Scientist: The target is an OmpA-like domain-containing protein from Halioxenophilus, possibly just one domain of it, and the binder is an 85-residue minibinder.

Target: MKKTVLCSALSVTLLIAGSGAQASTSEAKQGAIFTGGAVLGAIAGGPFGLIAGATVGALIGEDIKHGDQAKQENEESIKTIASLENTLAMNEALMEAQNKHQRDLELKFTDILSNLPGEVFFESNSDQLTQDGLAIIEVLAEVINYDPDTVVELIGHTDPRGTDEYNNVLSQYRAKAVADQLIELGVAEGRIASRGEGSNLSTAVKGDSEGYAFERRVDIVIRSQDTVALHP

Starting binder: MDEEQEKIEKEIKFPDKKEKEKIDEVEVVYKEIKKGKGGDDPDSPEERQKAWLMLLKLIVELMRLVKKLKKLKKKLPKMQKDDSK

Folding the sequences together gives this model.
């Protein structure tokens, strides 16, 4: 069983030793130490670190005021305090770097997905999700919910058979079926936009049933909310 | 405390390597899908759905791993090696 090591003095640096006006009186050293302790405490631990840092700075400053005969004890205390403050500052910086790393990955994946629209396919004359479509939407909802800035646009399509009026309605119902499933899975309505295009974008050759299968679909376009404003 | 720290250290080291491997997998799958959509050998509807689903699953797994690692690193008391001396 290893013992927990909470503190190390290996990287200790006296940050307050860099004051420019060093040749002055003990009161000048006392002021520099107090200010340095408060600043380091605030950086390392926010409001609580500020309180602890200021308290420690005041104690060290008081010792210096009472004379040089305590100088060695003060120097050891200053080194210890600087070590603790440096460790706190390093821990805060590490946490901030990890937060940034997570955000950078989220942005990278949103960018990847925005450049590669998804597709959910449908049977002829149907707006009902297939099992394969349901599987995609289930995982997609998880992706969308990991990043609150992610929004999705759903664009329904049909093959060219039937009337334009029928295809406009069918394509809209296909997009709605995907949207409704995402909402069921916990995606907020304000993050989803849906529309139908009917057969307007059809390129299938007449009688090409394989071509028709590619056109019975909903396109899933993923975007960052910062780049596109969606209106309910 | 020593037992808790040892457990956390093991749980961080293995997932850090796994995170890098997952990032590489995401990039490979993304490039393959992008090639397939623009290539001369068109996929079936089923193949397109399967490929995109695989990409989504990898992203979810990676996001879960990153969240877990963030939690573990937040708990870990660390000594920073400083080679200034």
């Amino acid at each position: 069983m290893k013992k927990t090591v909470l503190c190390s003095a290996l990287s200790v640096t006296l940050l307050i030793a860099g004051s420019g006006a060093q040749a002055s009186t003990s009161e000048a050293k006392q002021g520099a130490i107090f200010t340095g302790g408060a600043v380091l405490g605030a950086i390392a631990g926010g409001p609580f670190g500020l309180i602890a840092g200021a308290t420690v700075g005041a104690l060290i400053g008081e010792d210096i005021k009472h004379g040089d005969q305590a100088k060695q004890e003060n120097e050891e205390s200053i080194k210890t305090i600087a070590s603790l403050e440096n460790t706190l500052a390093m821990n805060e910086a590490l946490m901030e770097a990890q937060n940034k790393h997570q955000r950078d990955l989220e942005l990278k994946f949103t960018d990847i997905l925005s450049n590669l629209p998804g597709e959910v396919f449908f049977e002829s004359n149907s707006d009902q999700l297939t099992q394969d479509g349901l599987a995609i939407i289930e995982v997609l909802a998880e992706v969308i919910n990991y990043d609150p800035d992610t929004v999705v646009e759903l664009i329904g399509h049909t093959d060219p058979r039937g009337t334009d009026e029928y295809n406009n309605v069918l394509s809209q119902y296909r997009a709605k079926a995907v949207a409704d499933q995402l909402i069921e899975l916990g995606v907020a309505e304000g993050r989803i936009a849906s529309r139908g295009e009917g057969s307007n974008l059809s390129t299938a050759v007449k009688g090409d049933s394989e071509g028709y299968a590619f056109e019975r679909r909903v396109d899933i376009v993923i975007r960052s909310q910062d780049t596109v404003a969606l209106h309910p | 405390m020593d037992e808790e720290q040892e457990k956390i250290e093991k749980e961080i080291k293995f997932p850090d390597k796994k995170e890098k491997e997952k990032i590489d997998e995401v990039e490979v799958v993304y490039k393959e899908i992008k090639k397939g959509k623009g290539g001369d050998d068109p996929d079936s509807p089923e193949e397109r759905q399967k490929a995109w689903l695989m990409l989504l699953k990898l992203i979810v797994e990676l996001m879960r791993l990153v969240k877990k690692l963030k939690k573990l690193k937040k708990k870990l008391p660390k000594m920073q090696k400083d080679d200034s001396k």

Where does the binder sit?

Colleague: Its second and third helices lie along a largely helical target surface, from around His101 past Phe109 and Val139 to Phe121 and Phe214. Residues I name above 85 are the target's; the rest are the binder's. All structures and binding outcomes here are computed, not measured.

Scientist: Each trial edits the reference, the best design so far. Is D2K+P45I+W52S better, worse or the same?

Colleague: Worse, by prediction. Trp52, in helix 3, hydrogen-bonds to the target's Leu116 backbone and packs against Gly118, Ile136, Ile220 and Ile222. Little Ser52 holds none of these, a likely cost. Ile45 keeps proline's partners, and position 2 makes no lasting contact either way.

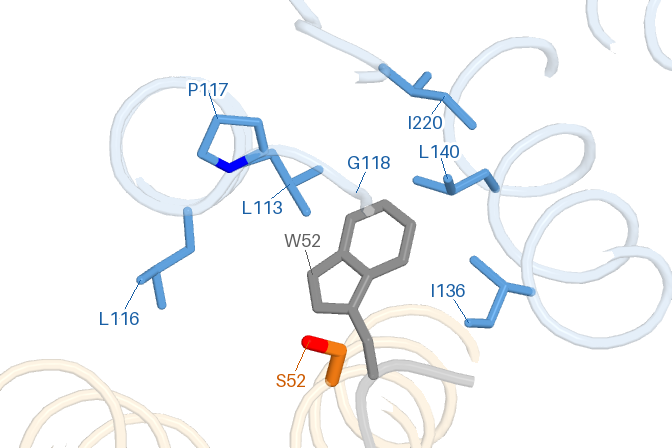
W52S near Leu116, Ile136 and Ile220, with the old side chain gray, the new one orange and target residues blue. These views use one predicted model apiece and draw its polar contacts as dashes; the text goes by what most predictions agree on, which may be fewer bonds.

Scientist: Should E9D+K78D be considered a gain-of-binding variant?

Colleague: No, predicted binding is about neutral. Neither position, in helices 1 and 3 respectively, steadily touches the target before or after, which probably explains why even a charge reversal passes.

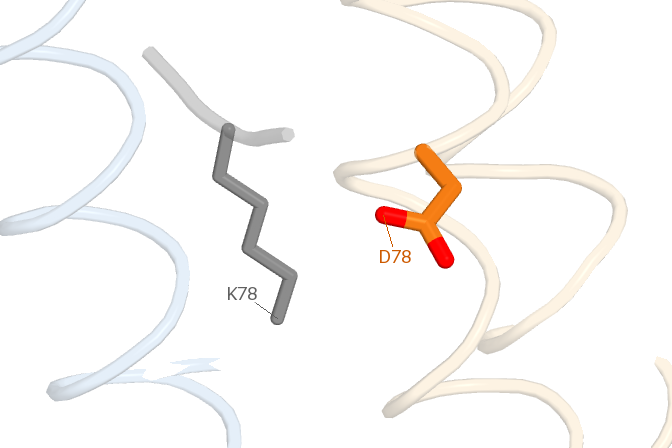
K78D, with the old binder overlaid on the new pose and no target residue close enough to draw.

Scientist: Does L53V+V60Y+K67T bring stronger binding?

Colleague: No, modelled binding weakens greatly. In helix 3, Leu53 spans the target's Ala135, Ile136 and Val139, while shorter Val53 reaches only Ile136. Tyr60 adds Tyr146 to its Glu142 contact, and Thr67 hydrogen-bonds to Tyr146 where lysine packed. The binder shifts, and these additions apparently cannot compensate.

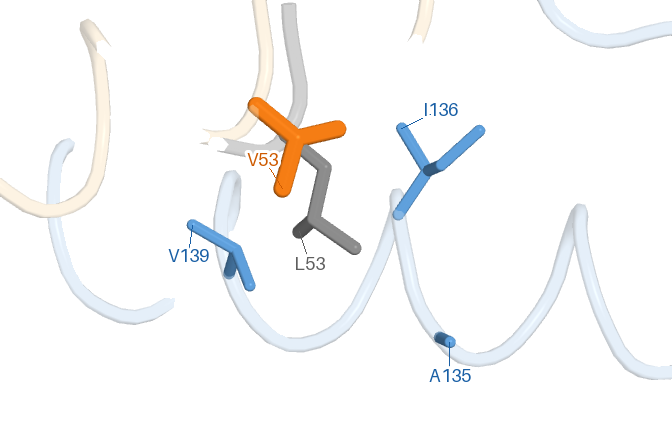
L53V beside Ala135, Ile136 and Val139.

Scientist: How does Y30K+L56P+L62I compare with the reference?

Colleague: Far worse in the prediction, with no reliable bound arrangement. Previously, Tyr30 in helix 2 covered the target's Ile112 and Leu116, Leu56 met Leu113, Val139 and Leu140, and Leu62 met Phe109. Lysine brings charge to a greasy patch and proline may disrupt helix 3, but neither effect is isolated.

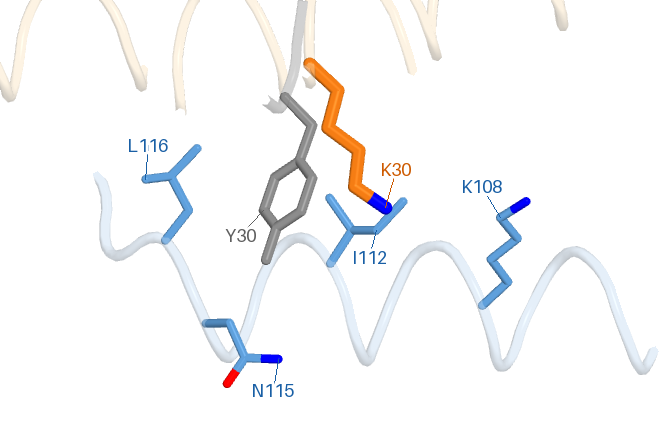
Y30K near Ile112 and Leu116, with the variant overlaid on the earlier pose.

Scientist: Is K37V+M63V a gain?

Colleague: No, it is predicted to lose binding. Lys37 packs against the target's Leu116 and hydrogen-bonds to the Pro117 backbone; valine does neither. Met63 reaches Glu106, Phe109 and Tyr146, but Val63 keeps only Tyr146. Both sites seem to need length.

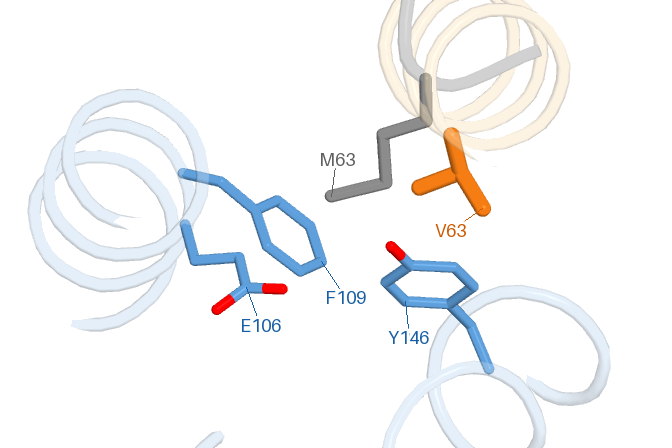
M63V beside Glu106, Phe109 and Tyr146.

Scientist: Does E27W+K34T+P45K strengthen binding?

Colleague: No, computed binding weakens. Trp27 gives up glutamate's salt bridge to the target's Lys108. Lys45 keeps proline's contacts with Phe121, Ala213 and Phe214, but brings positive charge near Arg216, which may repel it. Position 34 only grazes Leu116 either way.

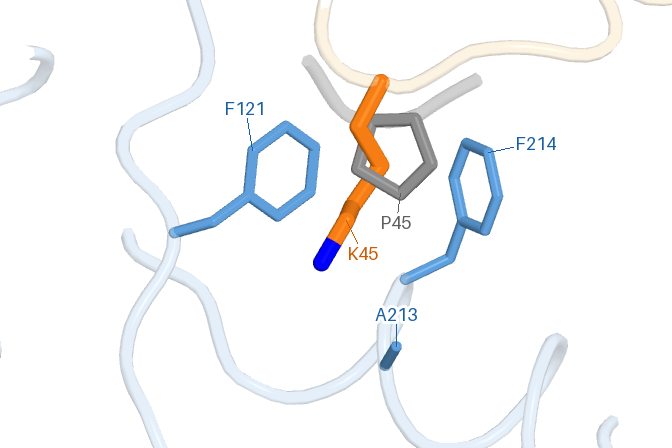
P45K beside Phe121, Ala213 and Phe214.

Scientist: Is Q49E+W52Y better, worse or the same?

Colleague: Better, by prediction, and it becomes the reference. Glu49 keeps glutamine's hydrogen bond to the target's Phe121 backbone and adds packing against Val120, despite the nearby negative Asp132. Tyr52 retains only Gly118 and Ile136, but unlike serine it still supplies a ring. The binder shifts and Met63 gains Val143. Perhaps it seats better, though neither edit can be credited alone.

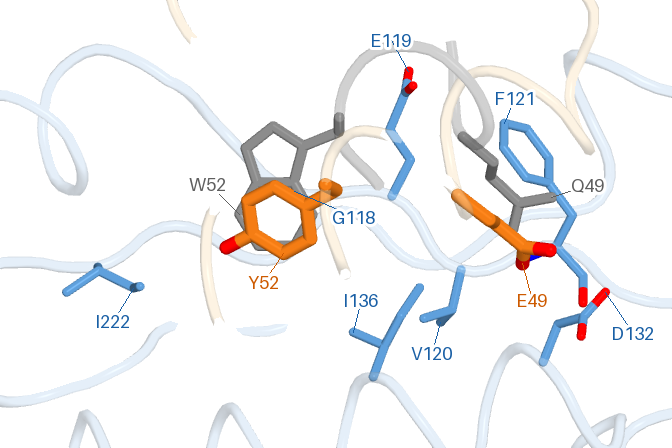
W52Y and Q49E near Gly118, Val120, Phe121, Asp132 and Ile136.

Scientist: Should E19N+L53F+I59Y count as a gain?

Colleague: No, the predicted loss is large. Asn19 drops glutamate's hydrogen bond to the target's His101, and Phe53 keeps leucine's partners. Tyr59 adds Val143 to isoleucine's Phe109 and Leu113, but Met63 loses Phe109 as the binder moves. The rings may crowd this hydrophobic surface.

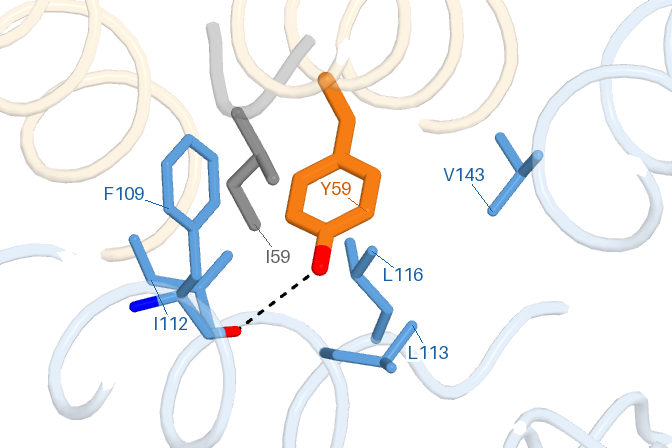
I59Y near Phe109, Leu113 and Val143.

Scientist: Does S44W+L53I+V60N bind more strongly?

Colleague: No, modelled binding weakens. In the loop before helix 3, Ser44 only brushed the target's Phe214, while Trp44 packs against Glu210. Ile53 keeps leucine's partners. Asn60 trades packing on Val139 and Glu142 for Val143 and hydrogen bonds to Glu142 and Tyr146. Farther along, Lys70 and Lys73 lose polar links, possibly because the binder shifts.

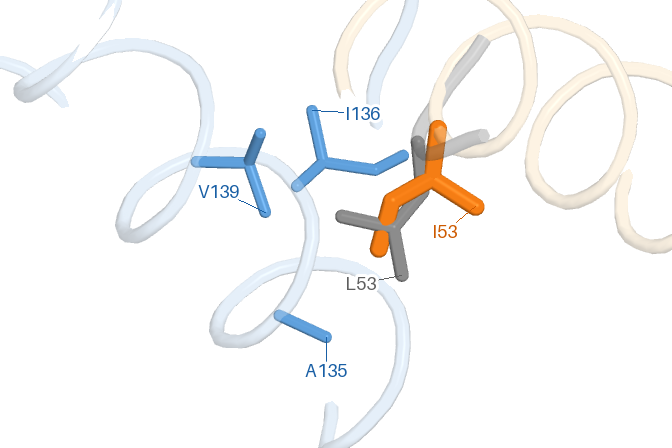
L53I beside Ala135, Ile136 and Val139.

Scientist: How does V66L+K67M+L69R compare?

Colleague: It is predicted to be better, and these helix 3 edits join the reference. Leu66 extends valine's contact with the target's Gln102 to Leu105. Met67 packs against Tyr146, which lysine was only grazing. Leu69 hardly reached Gln102, whereas Arg69 hydrogen-bonds to Gln98 and His101. Longer reach and matching polarity plausibly outweigh the salt bridges that Glu27 and Lys70 lose.

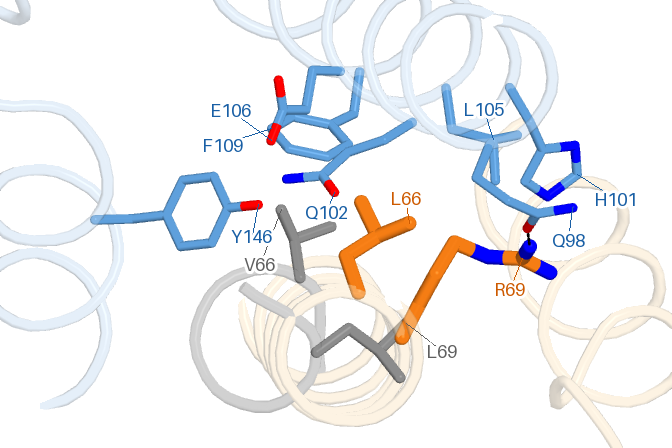
V66L and L69R near Gln98, His101, Gln102 and Leu105.

Scientist: Is F14R+V60F+L76F a gain-of-binding variant?

Colleague: No, it loses predicted binding. Arg14 gives up the loop phenylalanine's contact with the target's Gln98, and Phe76 gives up leucine's with Leu94 and Met95. Phe60 still meets only Glu142, while Arg64 loses its salt bridge there. Arg69's hydrogen bonds go too, so the cost may be spread widely.

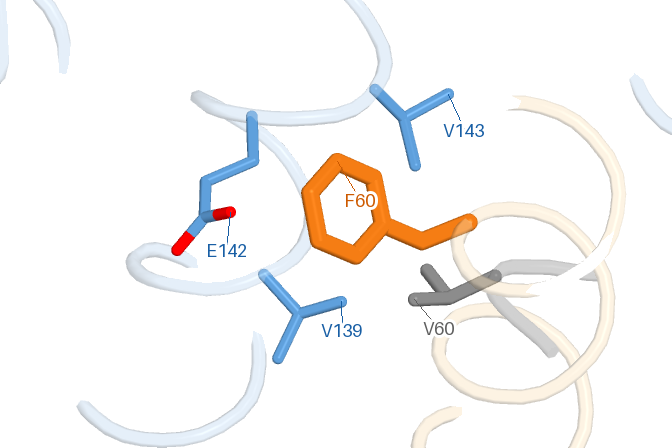
V60F beside Val139, Glu142 and Val143.

Scientist: Does E19V+I23L+P45I bring stronger binding?

Colleague: No, computed binding weakens. In helix 2, Val19 cannot hydrogen-bond to the target's His101 as glutamate does, and Leu23 keeps Lys108 but loses Leu105. Arg69 also leaves His101. Ile45 preserves proline's contacts, so the loosening around His101 is the more visible suspect.

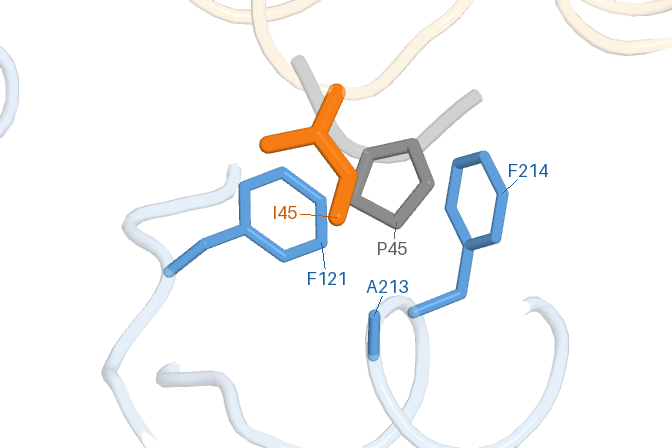
P45I beside Phe121, Ala213 and Phe214.

Scientist: Is P45M+Q80M better, worse or the same?

Colleague: About the same, by prediction, so it is not kept. Met45 covers the same hydrophobic patch as proline. Met80, late in helix 3, adds the target's Met90 to glutamine's Thr87 and Asn91, without evident benefit.

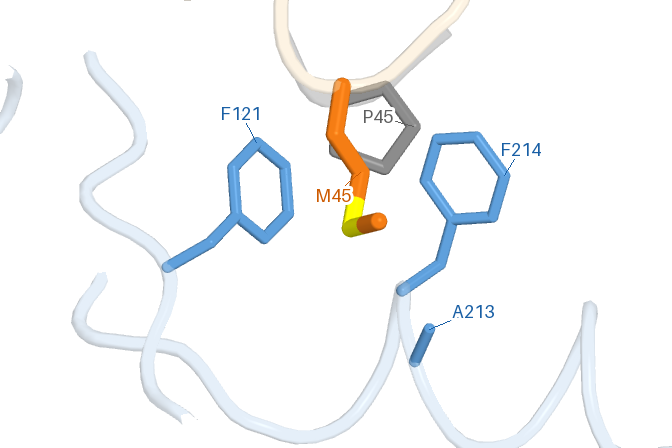
P45M beside Phe121, Ala213 and Phe214.

Scientist: Should P45Y+E49R+L76T be considered a gain?

Colleague: No, it loses a great deal of predicted binding. Arg49 forms a salt bridge with the target's Asp132 but forfeits glutamate's hydrogen bond to the Phe121 backbone. Tyr45 keeps only Phe214, Thr76 leaves Leu94 and Met95, and Arg48 loses its Glu119 salt bridge. The new charge pair seemingly cannot repay all that.

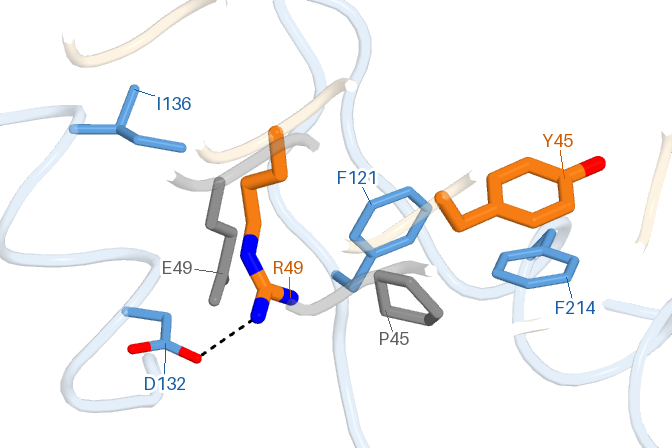
E49R and P45Y near Phe121, Asp132, Ile136 and Phe214, with the old binder overlaid on the new pose.

Scientist: Does Y30F+P45D strengthen binding?

Colleague: No, modelled binding weakens. Phe30 retains tyrosine's packing against the target's Ile112 and Leu116. Asp45 loses Ala213 and sets a charge against Phe121 and Phe214, probably a poor match. The binder also shifts, parting Arg69 from His101.

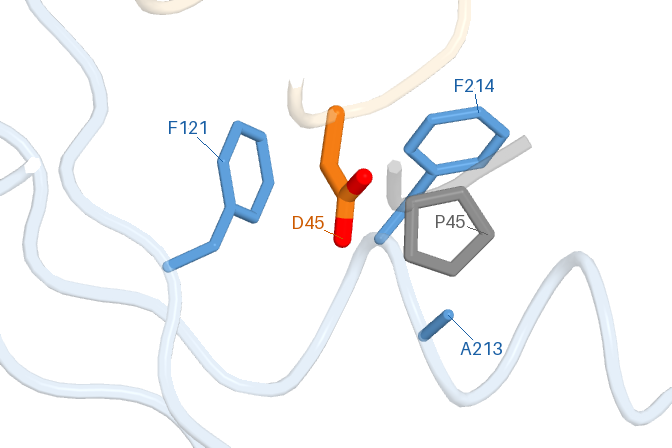
P45D beside Phe121, Ala213 and Phe214.

Scientist: How does F14L+Y30F+E49D compare?

Colleague: Worse, in the prediction. Leu14 loses the target's Gln98, and Phe30 moves from Ile112 and Leu116 to Asn115 and Pro117. Asp49 stays near the like-charged Asp132 but lacks glutamate's hydrogen bond to Phe121, perhaps being too short.

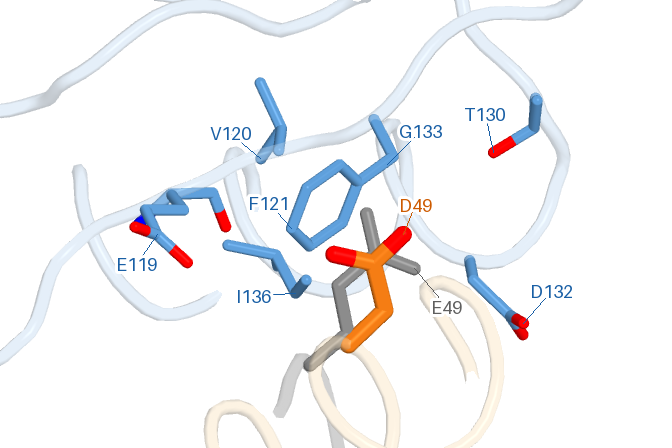
E49D near Phe121, Asp132 and Ile136.

Scientist: Is E19A+P45L+I59Y a gain?

Colleague: No, the predicted loss is large. Ala19 drops the hydrogen bond to the target's His101, while Leu45 keeps proline's partners. Tyr59 again adds Val143 as Met63 loses Phe109, and here Met63 loses Val143 too. That suggests crowding, although both Tyr59 variants also remove Glu19.

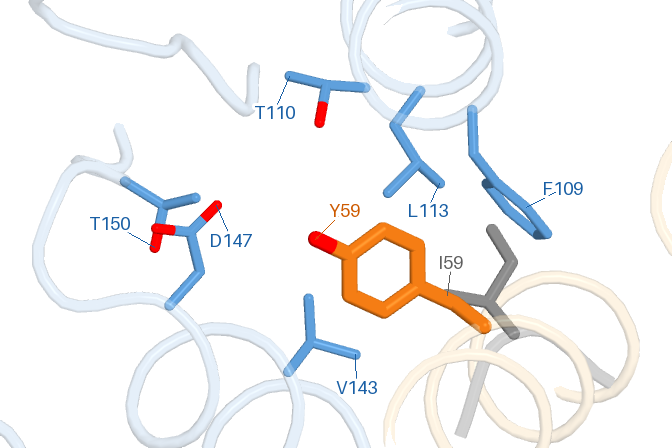
I59Y near Phe109, Leu113 and Val143, with the old binder overlaid on the new pose.

Scientist: Which design is best overall?

Colleague: The one carrying Q49E+W52Y+V66L+K67M+L69R. It is predicted to bind better than the start, with a confidently modelled interface.

Final binder: MDEEQEKIEKEIKFPDKKEKEKIDEVEVVYKEIKKGKGGDDPDSPEEREKAYLMLLKLIVELMRLLMKRKKLKKKLPKMQKDDSK

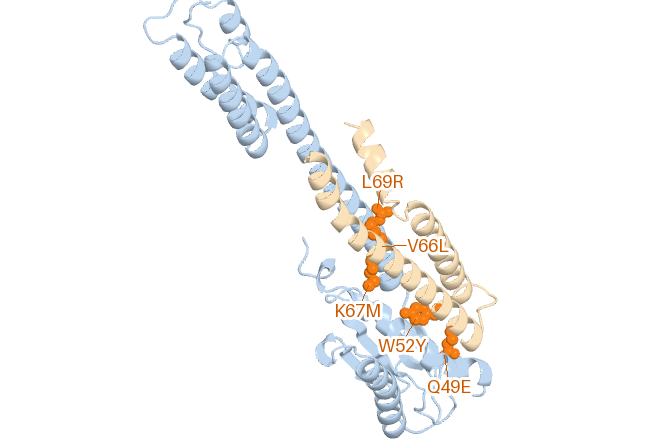
The final complex, with the target pale blue, the binder pale orange and side chains that differ from the start as orange spheres.

Scientist: So what does this target want from a binder?

Colleague: The predictions favor a hydrophobic helix 3 face: Leu53, Leu56, Ile59, Leu62 and Met63 against the target's Phe109, Leu113, Ile136 and Val139, with tyrosine at 52, a small valine at 60, and Tyr30 alongside on Ile112 and Leu116. Position 45 suits proline, or apparently methionine, against Phe121 and Phe214. Leu66, Met67 and Leu76 extend the packing.

Around that core, they favor polar side chains long enough to reach their partners: Glu49 and Lys37 to the target backbone, Glu19 and Arg69 to His101, Arg48 to Glu119, and Arg64 to Glu142. They disfavor shortening these anchors, charge at 45, proline in the middle of helix 3, and rings at 53, 59 or 60. Because the edits came in groups, each preference for a single position remains an inference.